# A nanobody against a RelE/ParE family toxin

Let us begin with the surface the binder covered: a short strand with accessible backbone, a patch of valines beside a loop bearing a tryptophan, and a run of acidic residues. It belonged to a RelE/ParE family toxin from a type II toxin-antitoxin system of Herbaspirillum.

The target sequence: MGLSVQQLAAVQEVLQDATHANALAALRSALPRLVCSRCDQEDMRGETPYWRGHRYALYLVDTDAHCWRVVDGPDEASGVVIVRFS

The starting nanobody: DVQLQASGGGSVQAGGSLRLSCVASQNILSDFPVGWYRQVPGSQRERVALILFDRAKYAGSVEGRFTISRDNAKNSIYLQMNNLKPEDSAVYYCRAQDDRYYWGQGTQVTVSS

This is the structural model for those sequences.
Amino acid sequence: MGLSVQQLAAVQEVLQDATHANALAALRSALPRLVCSRCDQEDMRGETPYWRGHRYALYLVDTDAHCWRVVDGPDEASGVVIVRFS
Amino acid sequence: DVQLQASGGGSVQAGGSLRLSCVASQNILSDFPVGWYRQVPGSQRERVALILFDRAKYAGSVEGRFTISRDNAKNSIYLQMNNLKPEDSAVYYCRAQDDRYYWGQGTQVTVSS
């Protein structure tokens, strides 16, 4: 239904770990049931990230309706999108 | 490298329709976001439509008039544009993501009053 506090913390921990060459693969390995994808800055321009780390921005996304939307908190989120800073 | 070829642009009078097509040189499948962008000279590119997690989202200025779709079997992305307005005149670019981002040449859409 939504993301738990534990899932969100695990996502941020993976994204902050600089040893991951492919953060999306690391997310899928650490949280196999998490719906996640990677976009670039152009795809998410105009959207508000939930969190900005040093290397990645994290967006929380709801896909339960017929269109996707960025949401403010984990209770409504059905998946996450990450964007790597260039 | 994935190459994207956009086509289907042209000149049309206001109220008309166009269908843009974008063919990828390689498999750009299902899990990856796909989108259409447009640019008027002197401005930043504007996201027109983006499919993410099998859901579409549109710029407010085109919602209800444009429809993005994809056909994974043909490695193709489409933009059906109805009820076109002069403000829709721009170069339209398709975009798909795998491990890298590629911008191909766009296709010009010109809508006259």

Numbering ran sequentially along each chain, with no antibody scheme. Every effect I describe came from a computed assessment of a predicted interface, so neither structures nor outcomes were measured.

## The binding loops, CDR1 to CDR3

The predicted verdict on the first candidate, Leu52→Gly with Asp99→Met, was far worse binding than the start. The binder's Leu52 had rested against target Trp68 and Val81, and its Asp99 had made a backbone hydrogen bond to target Arg38. No reliable pose emerged. Losing leucine's hydrophobic surface may have mattered, but the two effects could not be separated.

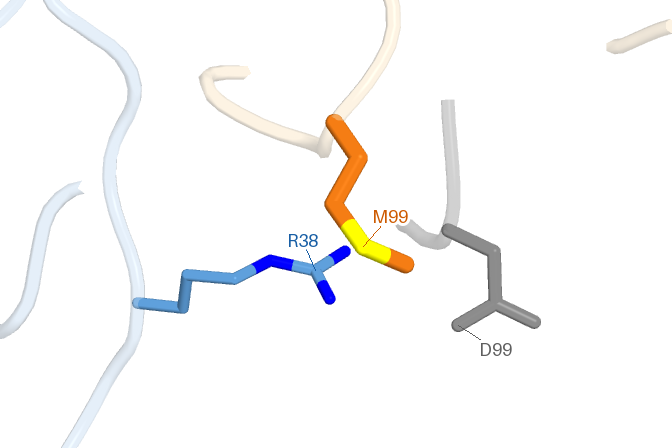
Asp99→Met near target Arg38, overlaid on the earlier pose, with the old side chain gray, the new one orange and the target blue. Each close-up shows one of several predicted models, with close polar atoms joined by dashes; the description keeps to bonds found in a majority of the models.

Following Asp31→Ser and Pro33→Ala in CDR1, the complex showed greatly impaired predicted binding. Binder Asp31 had only grazed target Ser37, while Pro33 had leaned on target Cys39. These modest contacts hardly explained why the candidate could no longer be placed with confidence.

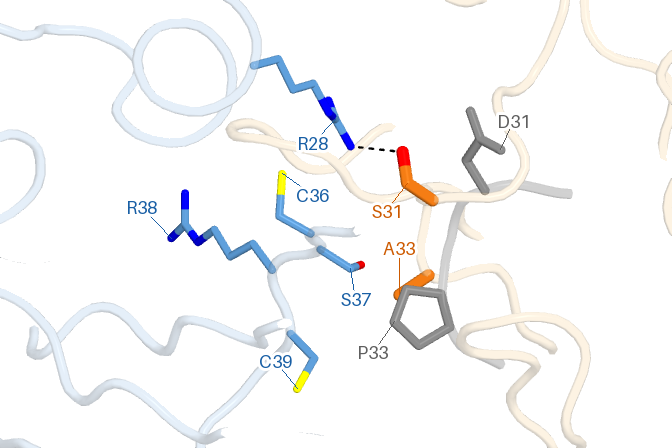
Asp31→Ser and Pro33→Ala beside target Arg28, Ser37 and Cys39.

Carrying Leu52→Val and Arg55→Leu in CDR2, the binder was expected to attach far less firmly, and its position became uncertain. Its Arg55 had lain along the target's Trp68 loop, hydrogen bonding to the backbone of Thr63 and Ala65 there. A leucine side chain cannot donate such bonds, and valine reaches less far than leucine, so either substitution could have contributed.

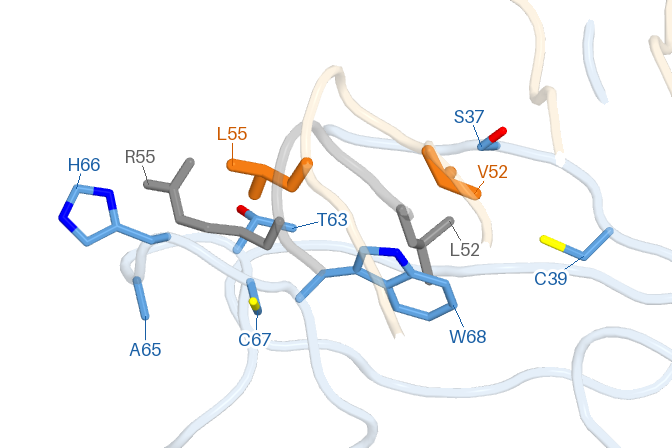
Leu52→Val and Arg55→Leu with target Thr63, Ala65 and Trp68.

Swapped into the starting design, Gln97→Leu and Asp99→Glu in CDR3 boosted predicted binding. Binder position 97 traded a hydrogen bond to target Arg38's backbone for packing against target Cys39 and Asp43. The longer Glu99 lay against Arg38 and formed a salt bridge, replacing a backbone bond. Elsewhere, binder Arg45 gained a salt bridge to target Glu42, while binder Tyr101 lost its bonds to the target backbone and its packing on Cys39. The new packing and charge pairing probably outweighed the losses, and this candidate became the best design so far.

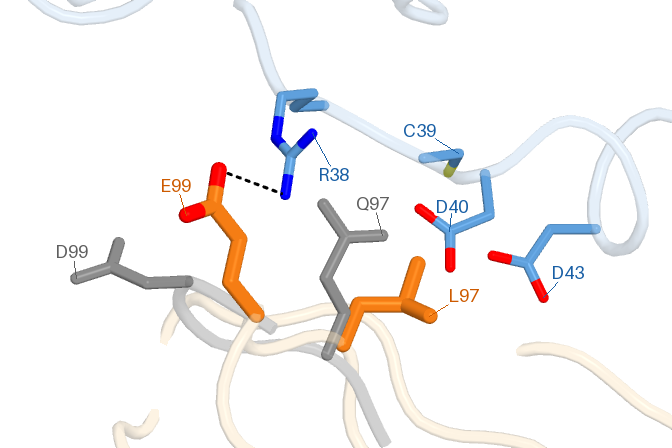
Gln97→Leu and Asp99→Glu with target Arg38, Cys39 and Asp43.

## The valine patch and its neighbours

The Phe53→Ile, Glu99→Asp form was predicted to grip far less tightly than that design. The binder's Phe53 ring had spread across a patch including target Val35, Val61, Thr63 and Val81, and its Glu99 had paired with target Arg38. Both side chains shrank, but without a trustworthy pose neither could be singled out.

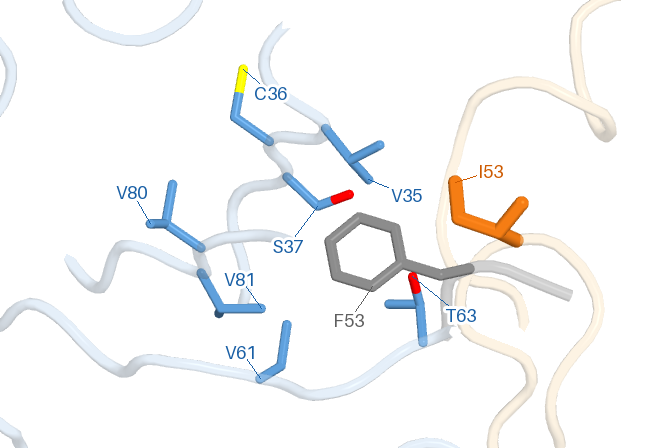
Phe53→Ile among target Val35, Val61, Thr63 and Val81.

Next came a candidate with Leu52→Phe and Phe53→Ser, which fell far short of the best design so far in modelled binding and had no dependable pose. It put a bulkier residue where leucine had met target Trp68 and Val81, and a small polar one over the valines. Crowding or lost hydrophobic contact could have been responsible.

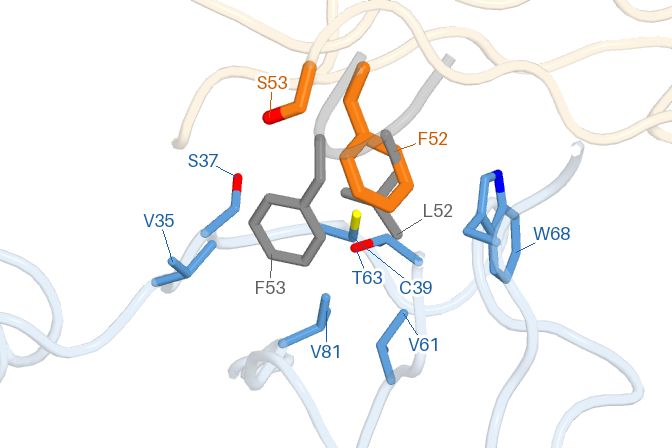
Leu52→Phe and Phe53→Ser, overlaid on the earlier pose, with target Val35, Trp68 and Val81.

For Leu52→Phe with Phe53→Leu, the computed verdict was much weaker binding, again with uncertain placement. Keeping binder position 53 hydrophobic over the target's valines did not rescue the pair. That cast suspicion on the shared Phe52, although it was never tested alone.

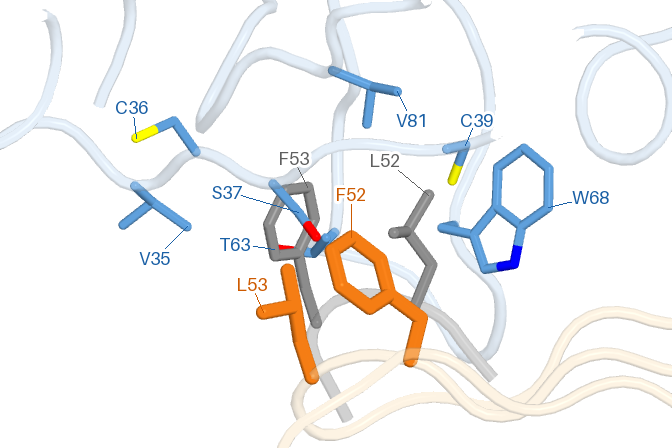
Leu52→Phe and Phe53→Leu, overlaid on the earlier pose, with target Thr63, Trp68 and Val81.

Following Asp31→Glu and Phe53→Ile, predicted binding dropped sharply and no convincing complex formed. Binder Asp31 had merely brushed target Arg28 and Ser37, whereas Phe53 had covered the valine patch. Losing the ring may have been costly in this particular background, though the longer acid could also have interfered.

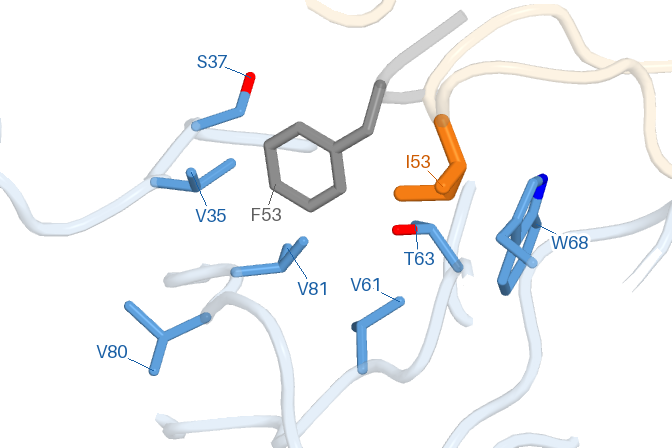
Phe53→Ile, overlaid on the earlier pose, with target Val35, Val61 and Val81.

With Leu50→Phe and Leu52→Pro, the binder was expected to hold on far more weakly. Both leucines had touched target Trp68, with Leu50 adding a backbone hydrogen bond. A larger ring, or proline's constrained backbone, might have disturbed that fit, but the new pose was too uncertain to tell.

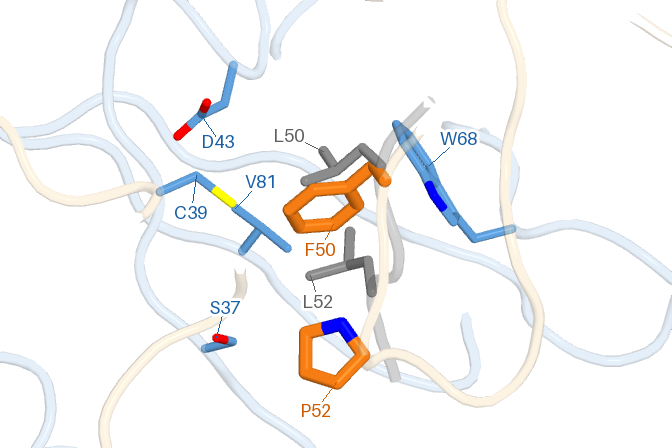
Leu50→Phe and Leu52→Pro, overlaid on the earlier pose, with target Asp43, Trp68 and Val81.

Introduced into the best design so far, Pro33→Thr and Phe53→Ile improved predicted binding. Where proline had leaned on target Cys39, Thr33 hydrogen bonded to the backbone of target Arg38. Ile53 covered less than the ring had, touching target Val35, Thr63 and Trp68.

The pose shifted too. Binder Asp31 gained packing on target Cys36 and a backbone bond to Ser37, and binder Arg47 paired with target Asp43. Framework contacts from the binder's Tyr37, Gln44 and Arg45 were lost. Notice that Ile53 had appeared earlier in poorly ranked candidates, so its value seemed to depend on its partner, perhaps through this closer fit to the strand. Both substitutions were carried forward.

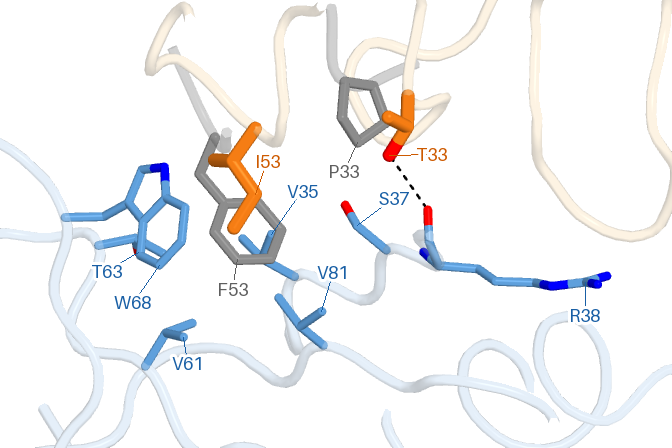
Pro33→Thr and Phe53→Ile with target Val35, Arg38, Thr63 and Trp68.

## The strand and its charged flanks

The Leu97→Met, Glu99→Lys form of this new design had a far looser predicted grip and no settled pose. Binder Leu97 had nestled against target Arg38 and Cys39, while Glu99 had touched target Asn22 and made a backbone bond to Arg38. Lysine near that arginine may have been repelled, and flexible methionine may have fitted less well.

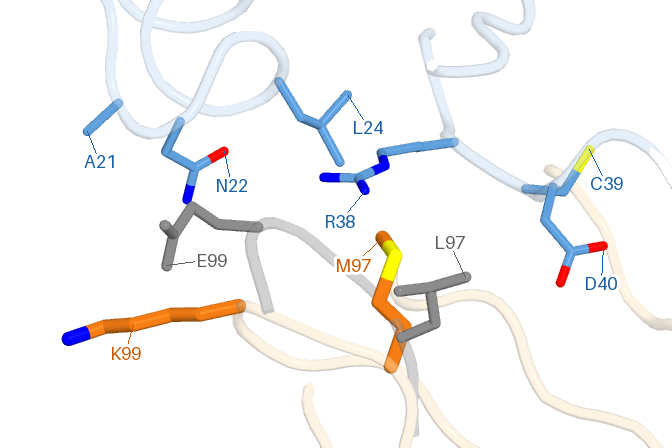
Leu97→Met and Glu99→Lys with target Asn22, Arg38 and Cys39.

Then came Asp31→Glu with Asp54→Gly, which roughly matched the best design so far in predicted binding. Glu31 kept the salt bridge to target Arg28 and the contacts with Cys36 and Ser37, and also reached target Val35. Asp54 had scarcely met target Trp68, and glycine made no lasting contact. Binder Ile53 picked up target Ser37, but the extra contacts brought no clear advantage, and neither substitution was kept.

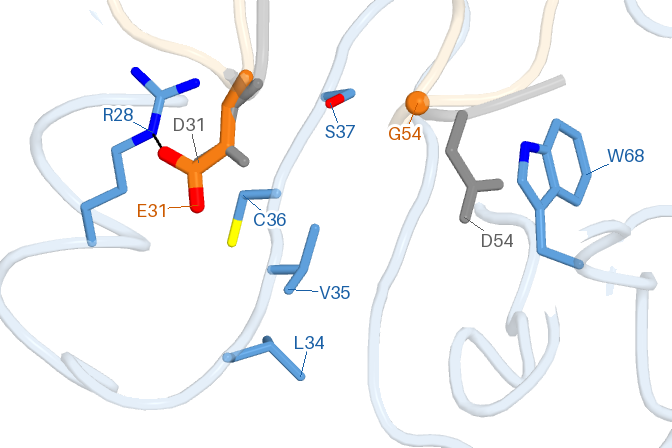
Asp31→Glu and Asp54→Gly with target Arg28, Val35, Ser37 and Trp68.

The modelled verdict on Asp31→Glu with Arg100→Gly was far poorer binding. Glu31 again held target Arg28 and Ser37, and binder position 100 made no steady contact before or after. Its neighbour Tyr101, however, lost its hydrogen bond and packing with target Asp40. Glycine may have loosened CDR3, suggesting that a residue can matter without touching the target.

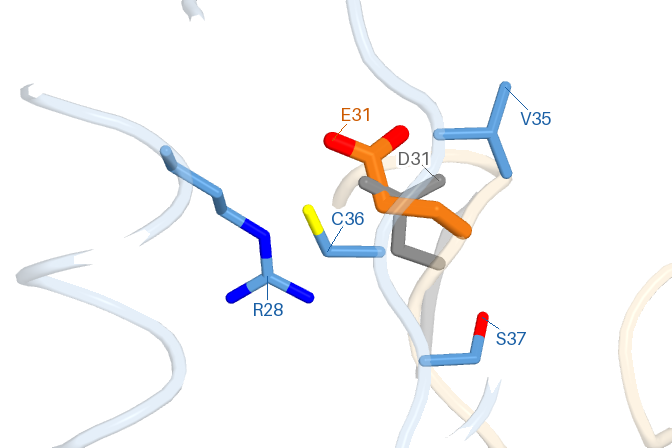
Asp31→Glu with target Arg28, Val35, Cys36 and Ser37.

Following Ile53→Pro and Arg95→Lys, computed binding was severely impaired. Lys95 kept the salt bridge to target Asp40 and added one to Asp43, but Pro53 gave up isoleucine's packing and only skimmed target Val35 and Ser37. As the pose shifted, binder Asp31 left the strand for closer contact with target Arg28, and target Asp43 exchanged binder Arg47 for Tyr37. The new contacts apparently could not make up for those lost.

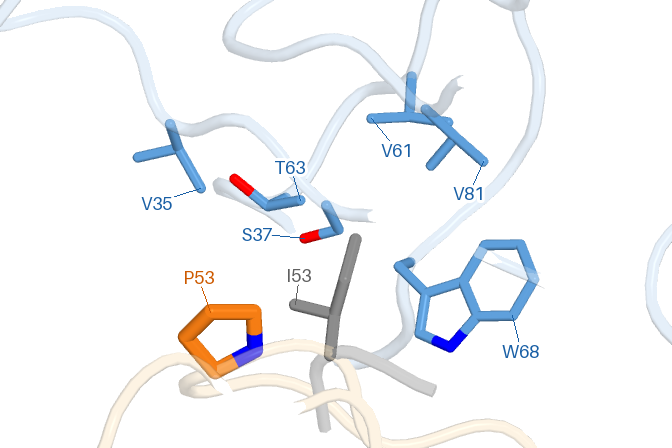
Ile53→Pro with target Val35, Ser37, Thr63 and Trp68.

Carrying Thr33→Ile and Tyr101→Leu, the binder was predicted to attach much less firmly, with no reliable placement. Its Thr33 had bonded to target Arg38's backbone, and its Tyr101 to target Asp40. Each substitution removed a hydroxyl, plausibly leaving those polar partners unsatisfied.

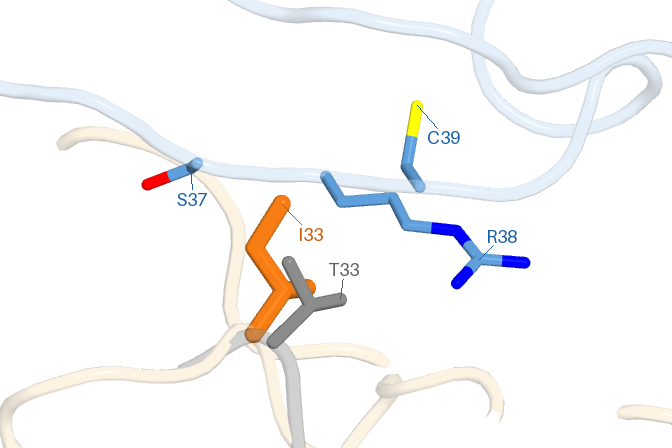
Thr33→Ile, overlaid on the earlier pose, with target Ser37, Arg38 and Cys39.

Swapped into the best design so far, Asp31→Gln and Ile53→Phe weakened predicted binding. The ring regained broad contact with the valine patch, and both Gln31 and Thr33 added hydrogen bonds to the target strand. Neutral glutamine, however, lost the salt bridge to target Arg28. That loss, or a poorer fit of phenylalanine in this pose, may have outweighed the gains.

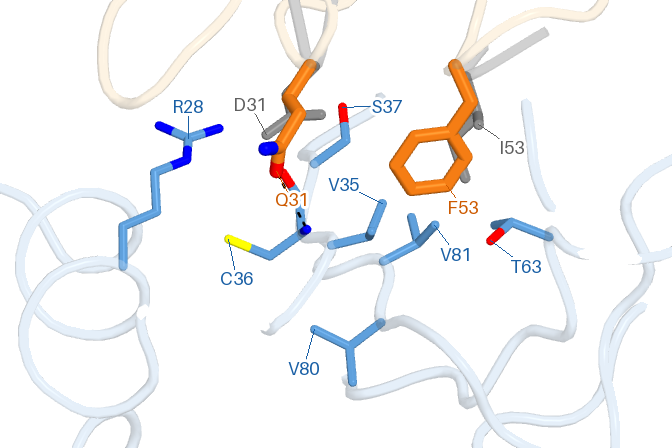
Asp31→Gln and Ile53→Phe with target Arg28, Val35, Cys36 and Val81.

## The whole interface

The best design overall carried Pro33→Thr, Phe53→Ile, Gln97→Leu and Asp99→Glu, and was predicted to bind far better than the start, with a confidently modelled interface.

Its sequence: DVQLQASGGGSVQAGGSLRLSCVASQNILSDFTVGWYRQVPGSQRERVALILIDRAKYAGSVEGRFTISRDNAKNSIYLQMNNLKPEDSAVYYCRALDERYYWGQGTQVTVSS

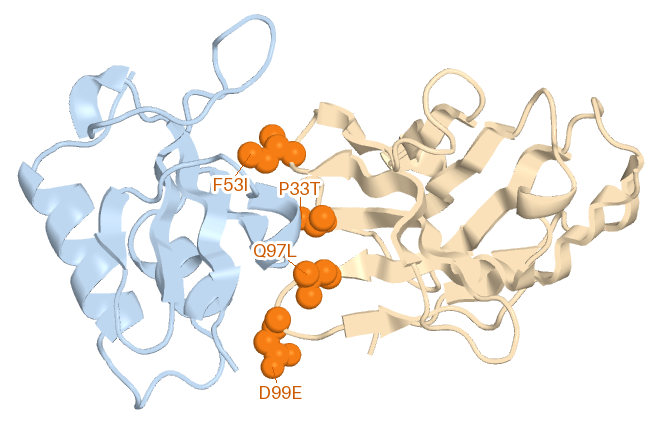
The final complex, with the target pale blue, the binder pale orange and side chains that differ from the start as orange spheres.

So what did this target want? Along its Cys36 to Arg38 strand, the predictions favored hydrogen bonds involving backbone, supplied by binder Asp31, Thr33, Asp98 and Glu99, with hydrophobic Leu97 alongside. Over target Val35, Trp68 and Val81, they favored leucine at binder position 52 and isoleucine at 53, the latter only when paired with Thr33.

They also favored complementary charges: acids at binder positions 31 and 98 facing target Arg28, and binder Arg95 and Arg47 facing target Asp40 and Asp43, with Tyr101 also bonding to Asp40.

Because substitutions came in pairs, the warnings remained tentative. The predictions disfavored candidates that replaced the binder's Leu52, put proline in CDR2, placed lysine at 99 or glycine at 100, or stripped the hydroxyls from 33 and 101.